# Substitutions at a nanobody interface with acylphosphatase

The starting design is a 122-residue nanobody (VHH) that sits against two loops and an adjoining helix of an acylphosphatase from the bacterial candidate phyla, using framework residues as well as all three CDRs. All structures and outcomes here are computational predictions, not laboratory measurements.

Target: MPEYQKMRVFGRVQRVLFRDSARRRAAASGLTGYVRNAEDGSLEIVAAGDGAKVAELFEWAKRGPIFARVDRYEISAVSFPETFGDFIIKY

Starting design: QVQLQESGGGLVQAGGSLRLSCAASGNFSRLNIMGWYRQAPGKEREFVAGILSSGTTQYADSVKGRFTISRDNAKNTVYLQMNSLKPEDTAVYYCAVDATLAPRPTPDDQYWGQGTQVTVSS

Numbering runs sequentially along each chain, without an antibody scheme, and residues belong to the binder unless marked as the target's.

Target I66 and F67 lie in a largely hydrophobic cradle formed by I33, Y37, F47, A96 and W112. Y37 and D98 hydrogen-bond to the backbone of target I66, and Q110 to that of target G64. On the other loop, target L17 meets I33, L52 and Q58, while target R15 forms a salt bridge with D61. R30 and K64 sit near like charges, target R24 and R15 respectively.

Each candidate is built on and compared with the template, the best design so far.

## 1. G35S + G50P

G35 in CDR1 grazes target F67, and G50 in CDR2 grazes target L17 and F67. The candidate scores far below the starting design. No reliable pose emerges. Either side chain may crowd target F67, and proline may also distort the binder's strand.

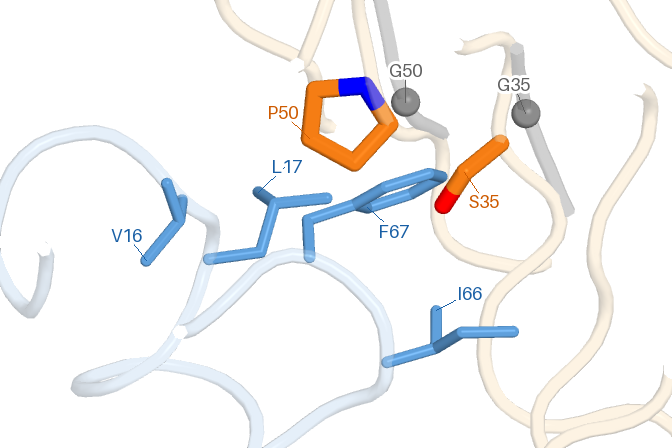
G35S and G50P overlaid on the template's pose near target V16, L17, I66 and F67, with old side chains gray, new ones orange and target residues blue. Each close-up shows one of several predicted models, with close polar atoms joined by dashes; the text goes by what most predictions agree on, which may be fewer bonds.

## 2. T57S + V97P

T57 in CDR2 has marginal contact with target L17, as does V97 in CDR3 with target I66. Computed binding goes down sharply, and the binder cannot be placed with confidence. Proline removes a backbone hydrogen-bond donor and could misalign its neighbors A96 and D98, although its effect is not separated from that of T57S.

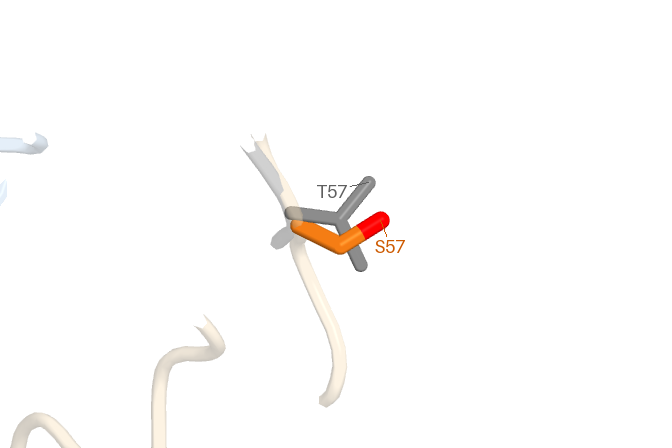
T57S overlaid on the template's pose, with no target residue near enough to draw.

## 3. G35A + I51V

G35 lies at the edge of target F67, and I51 in CDR2 only brushes target L17. The pair is predicted to diminish binding. The pose is uncertain, so contacts offer no explanation, but even adding or removing one carbon may disturb the packing beneath the binding surface.

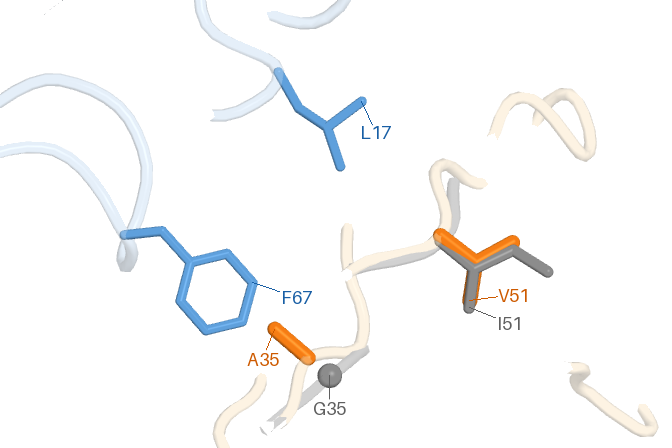
G35A and I51V overlaid on the template's pose beside target L17 and F67.

## 4. L52D + V97W

L52 in CDR2 rests against target L17 and D20, while V97 just reaches target I66. This candidate scores below the template and yields no dependable pose. Aspartate would replace a nonpolar contact with a negative charge beside target D20, and tryptophan may be too bulky at the base of CDR3. Either could account for the loss.

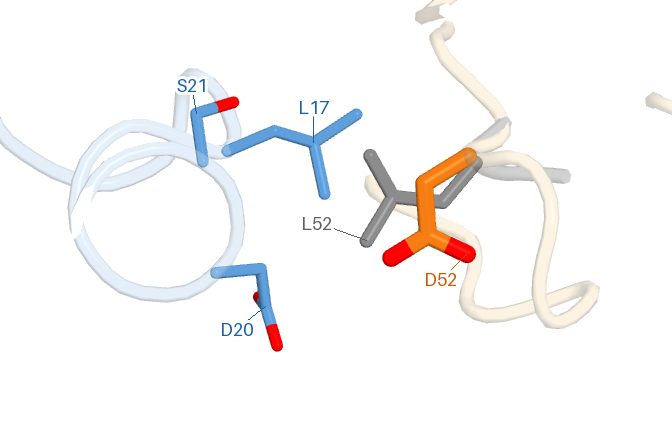
L52D overlaid on the template's pose near target L17, D20 and S21.

## 5. N32D + Y59G

N32 in CDR1 hydrogen-bonds to target R24, and Y59 in CDR2 grazes target R15. Computed binding goes up, and the candidate becomes the template. D32 now forms a salt bridge with target R24, while G59 remains marginal. A carboxylate plausibly suits this arginine-rich stretch of helix, although a contribution from Y59G cannot be excluded.

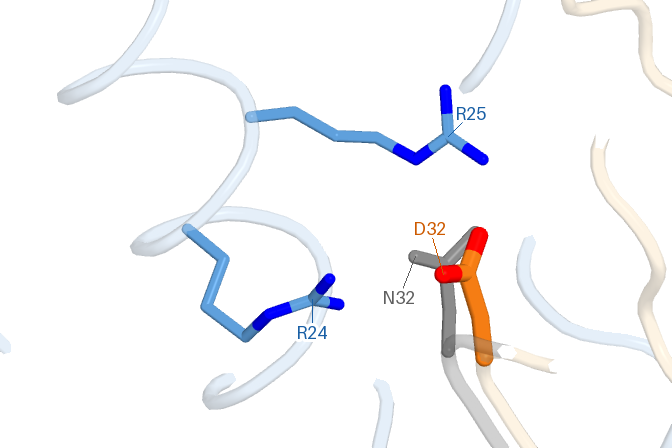
N32D beside target R24 and R25.

## 6. L52M + Q110K

L52 contacts target L17 and D20. Q110 in CDR3 lies against target I66 and hydrogen-bonds to the backbone of target G64. Together the substitutions are predicted to boost binding, and both are carried forward.

M52 keeps leucine's contacts and adds target S21. K110 preserves both of glutamine's interactions, though it brings a positive charge near target R63, and D98 gains contact with target P65. The broader packing may outweigh the repulsion, but neither substitution can be credited alone.

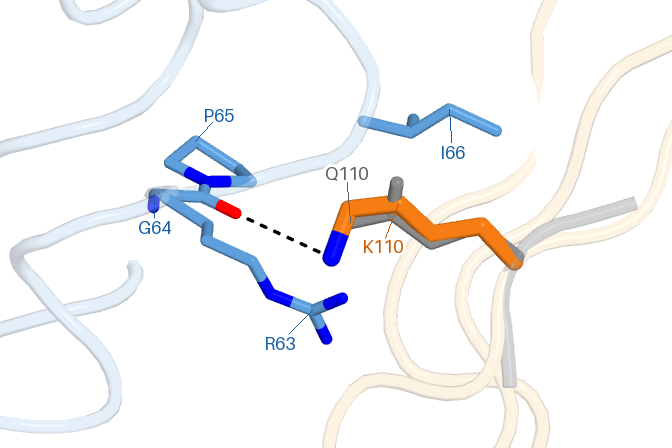
Q110K with target R63, G64, P65 and I66.

## 7. D98V + K110I

D98 in CDR3 lies against target P65 and I66 and hydrogen-bonds to the latter's backbone. K110 touches target I66 and bonds to the backbone of target G64. The candidate scores far below the template, with no trustworthy pose. Neither new side chain can form hydrogen bonds, so the binder probably loses two anchors on this loop.

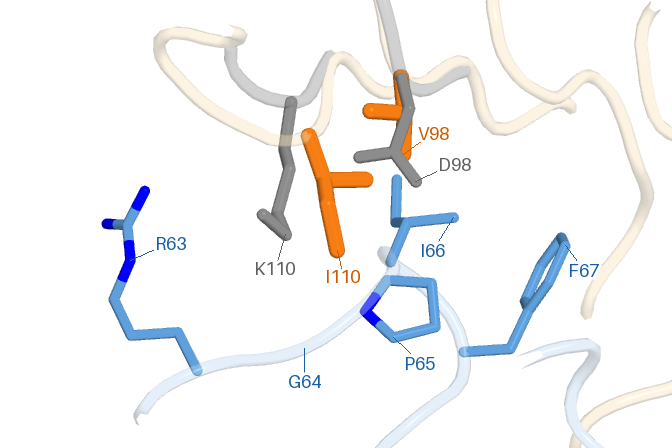
D98V and K110I overlaid on the template's pose along target R63 through F67.

## 8. G50N + D108N

G50 lightly touches target L17 and F67, and D108 in CDR3 just reaches target R63. A large drop in computed binding follows, and the binder's placement is unresolved. Asparagine may not fit at position 50, while neutralizing D108 may weaken attraction to a basic surface. The pair does not distinguish these explanations.

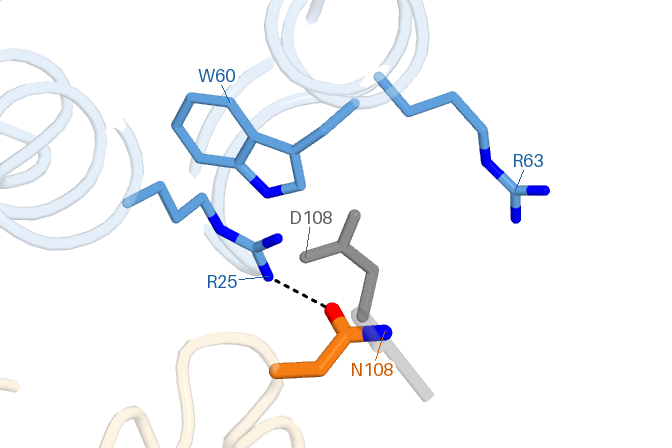
D108N near target R25, W60 and R63.

## 9. G35F

G35, in slight contact with target F67, is here the only residue changed. The substitution is predicted to diminish binding greatly, and no convincing pose remains. Given the losses in the candidates carrying serine and alanine here, glycine's likely role is to leave room for the ring of target F67.

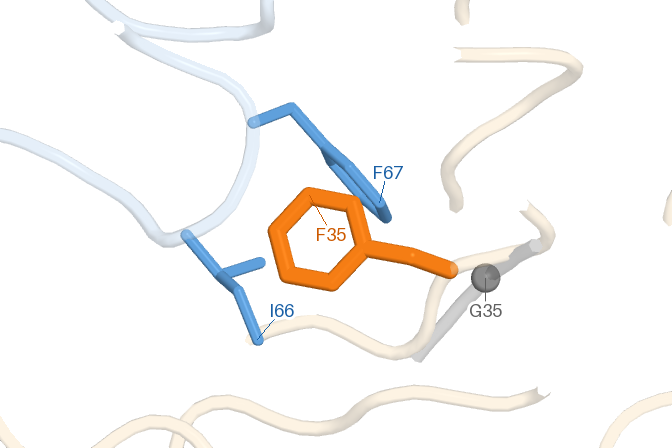
G35F overlaid on the template's pose beside target I66 and F67.

## 10. G50N

G50, bordering target L17 and F67, becomes asparagine with D108 left intact. Computed binding goes down steeply.

N50 presses against target F67 and the binder shifts. I33, F47 and M52 gain contacts with target V16, R12 and R15, respectively. However, D32 loses its salt bridge to target R24, M52 leaves target D20, and Q58 leaves target L17. A side chain here appears to push the binder out of register, which could suffice to explain candidate 8.

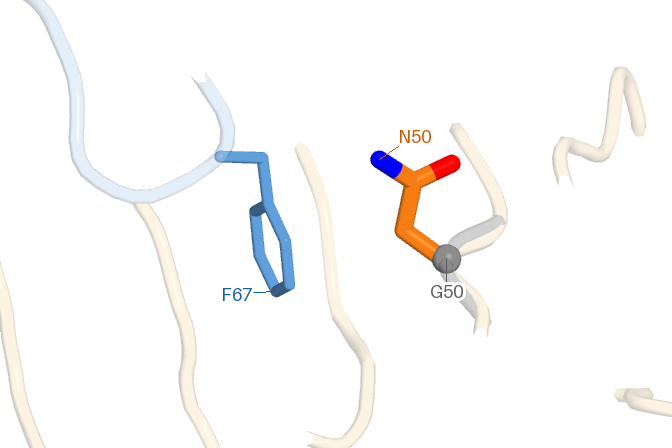
G50N beside target F67, with the template binder overlaid on the candidate's pose.

## 11. M52L + D98R

M52 covers target L17, D20 and S21, while D98 holds target P65 and I66. The pair scores far below the template and cannot be positioned reliably. Leucine was accommodated at position 52 in the starting design, so suspicion falls mainly on arginine, which replaces a short hydrogen-bond acceptor with a long, positive donor.

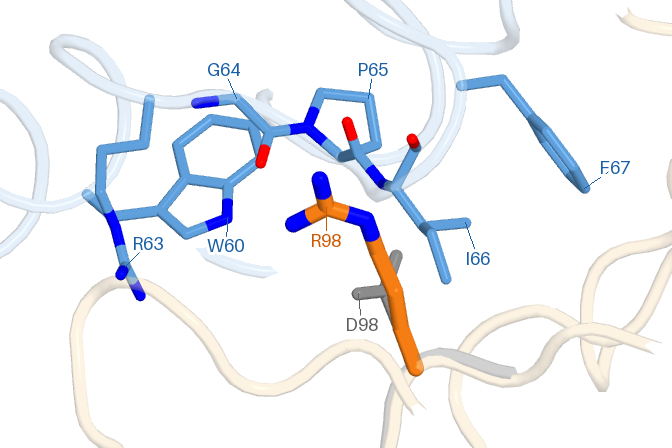
D98R overlaid on the template's pose near target W60 and R63 through F67.

## 12. I33V

I33 in CDR1 sits against target L17 and F67. Computed binding is essentially unchanged, and the template keeps isoleucine. V33 retains both contacts and adds target I66, while R30 gains packing against target R24. Either branched hydrophobic residue seems adequate here.

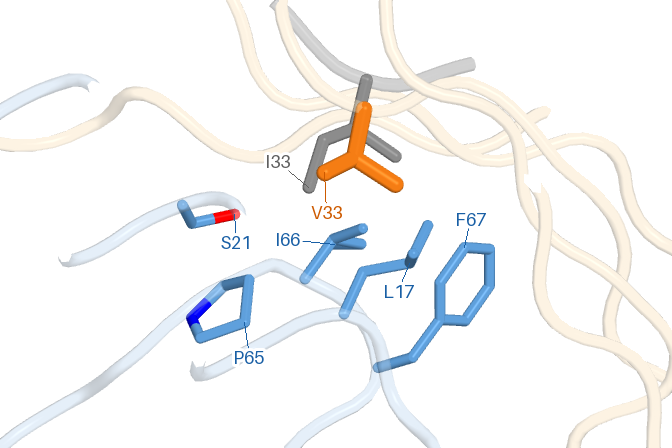
I33V among target L17, S21, P65, I66 and F67.

## 13. T56G

T56 in CDR2 skims target L17 and D20. Removing its side chain is predicted to diminish binding. G56 keeps only faint contact with target L17. Threonine may contribute more at target D20 than its light contact suggests, or glycine may loosen CDR2.

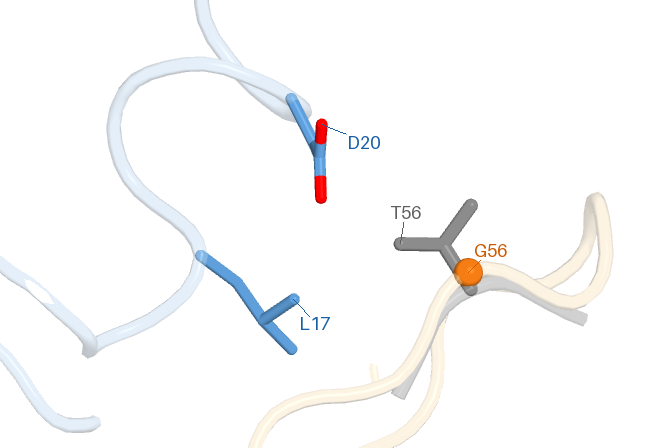
T56G beside target L17 and D20.

## 14. R30Y + T56I

R30 in CDR1 sits near the like charge of target R24, and T56 borders target L17 and D20. The candidate scores about level with the template and is not carried forward. Y30 lies against target R24, I56 against target D20, and W112 gains contact with target I66. The contacts do not explain why added packing and the removal of a like charge bring no net gain.

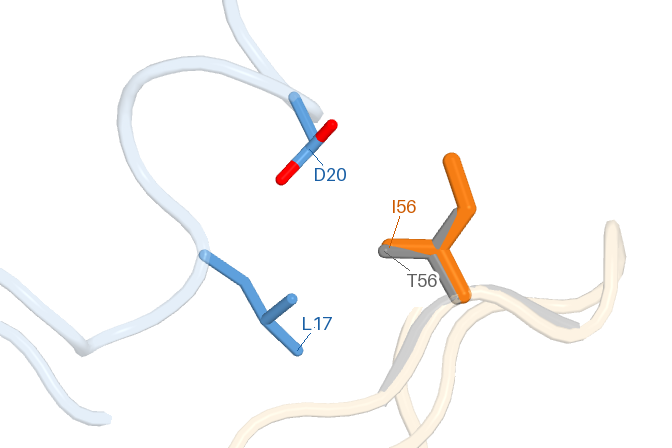
T56I beside target L17 and D20.

## 15. M52H

M52 spans target L17, D20 and S21. With histidine, the candidate scores above the template and replaces it.

H52 keeps those contacts and extends to target R24. S54 gains a hydrogen bond to target D20, R30 settles against target R24, and I33 reaches target P65. The flat, polar ring probably suits this boundary between a hydrophobic loop residue and a charged helix, helping its neighbors seat more closely.

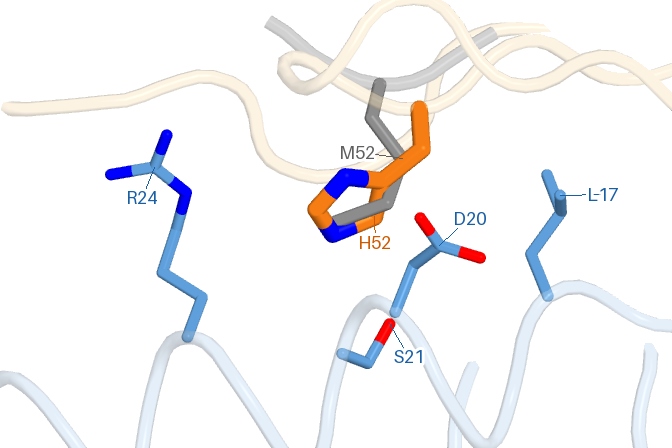
M52H with target L17, D20, S21 and R24.

## 16. D98S

D98 contacts target P65 and I66 and hydrogen-bonds to the backbone of target I66. Computed binding goes down by a wide margin. S98 scarcely reaches target I66, the hydrogen bond is gone, and H52 loses contact with target R24. Together with the valine and arginine candidates, this suggests that the site needs both the reach and the hydrogen-bond acceptors of aspartate.

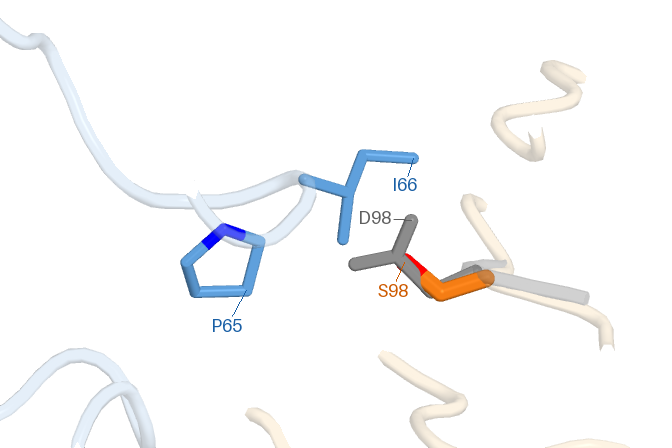
D98S beside target P65 and I66.

## The resulting design and what the target favors

Candidate 15 is the best overall. It carries N32D + L52H + Y59G + Q110K relative to the starting design, scores far above it, and has a confidently predicted interface.

Final design: QVQLQESGGGLVQAGGSLRLSCAASGNFSRLDIMGWYRQAPGKEREFVAGIHSSGTTQGADSVKGRFTISRDNAKNTVYLQMNSLKPEDTAVYYCAVDATLAPRPTPDDKYWGQGTQVTVSS

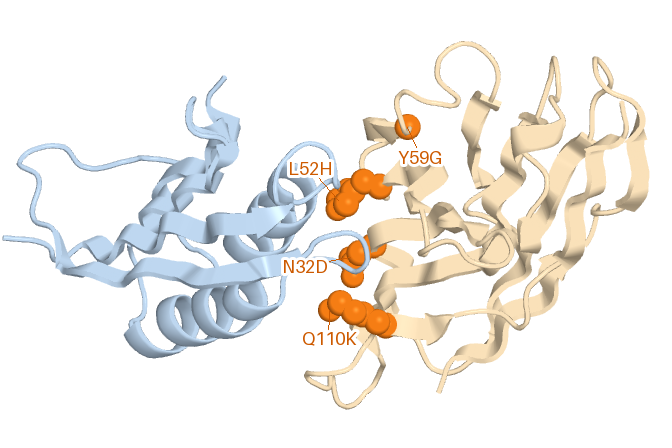
The whole final complex, with the target pale blue, the binder pale orange and side chains that differ from the start as orange spheres.

The predictions favor a hydrophobic cradle with room inside it. I33, Y37, F47 and A96 surround target F67, and valine also serves at position 33. Positions 35 and 50 are best left as glycine, since every candidate with a side chain at either scores below its template.

Along the target loop from G64 to I66, they favor hydrogen bonds to the backbone. Aspartate at 98 has the clearest support. Glutamine and lysine both supply a donor at 110, although that position is never varied alone.

Against target L17 and the helix, histidine is the preferred residue among those tried at 52. In the final model, S54 and T56 hydrogen-bond to target D20, S53 bonds to target R24, and Q58 lies against target R15 and L17. Acidic residues complement the basic rim: D61 pairs with target R15, and both D109 and D32 pair with target R25, which replaces target R24 as the partner of D32.

The predictions argue against filling the space at 35 or 50, replacing D98, or trimming T56 to glycine. Aspartate at 52 and proline or tryptophan at 97 also look unfavorable, though that evidence comes only from paired substitutions.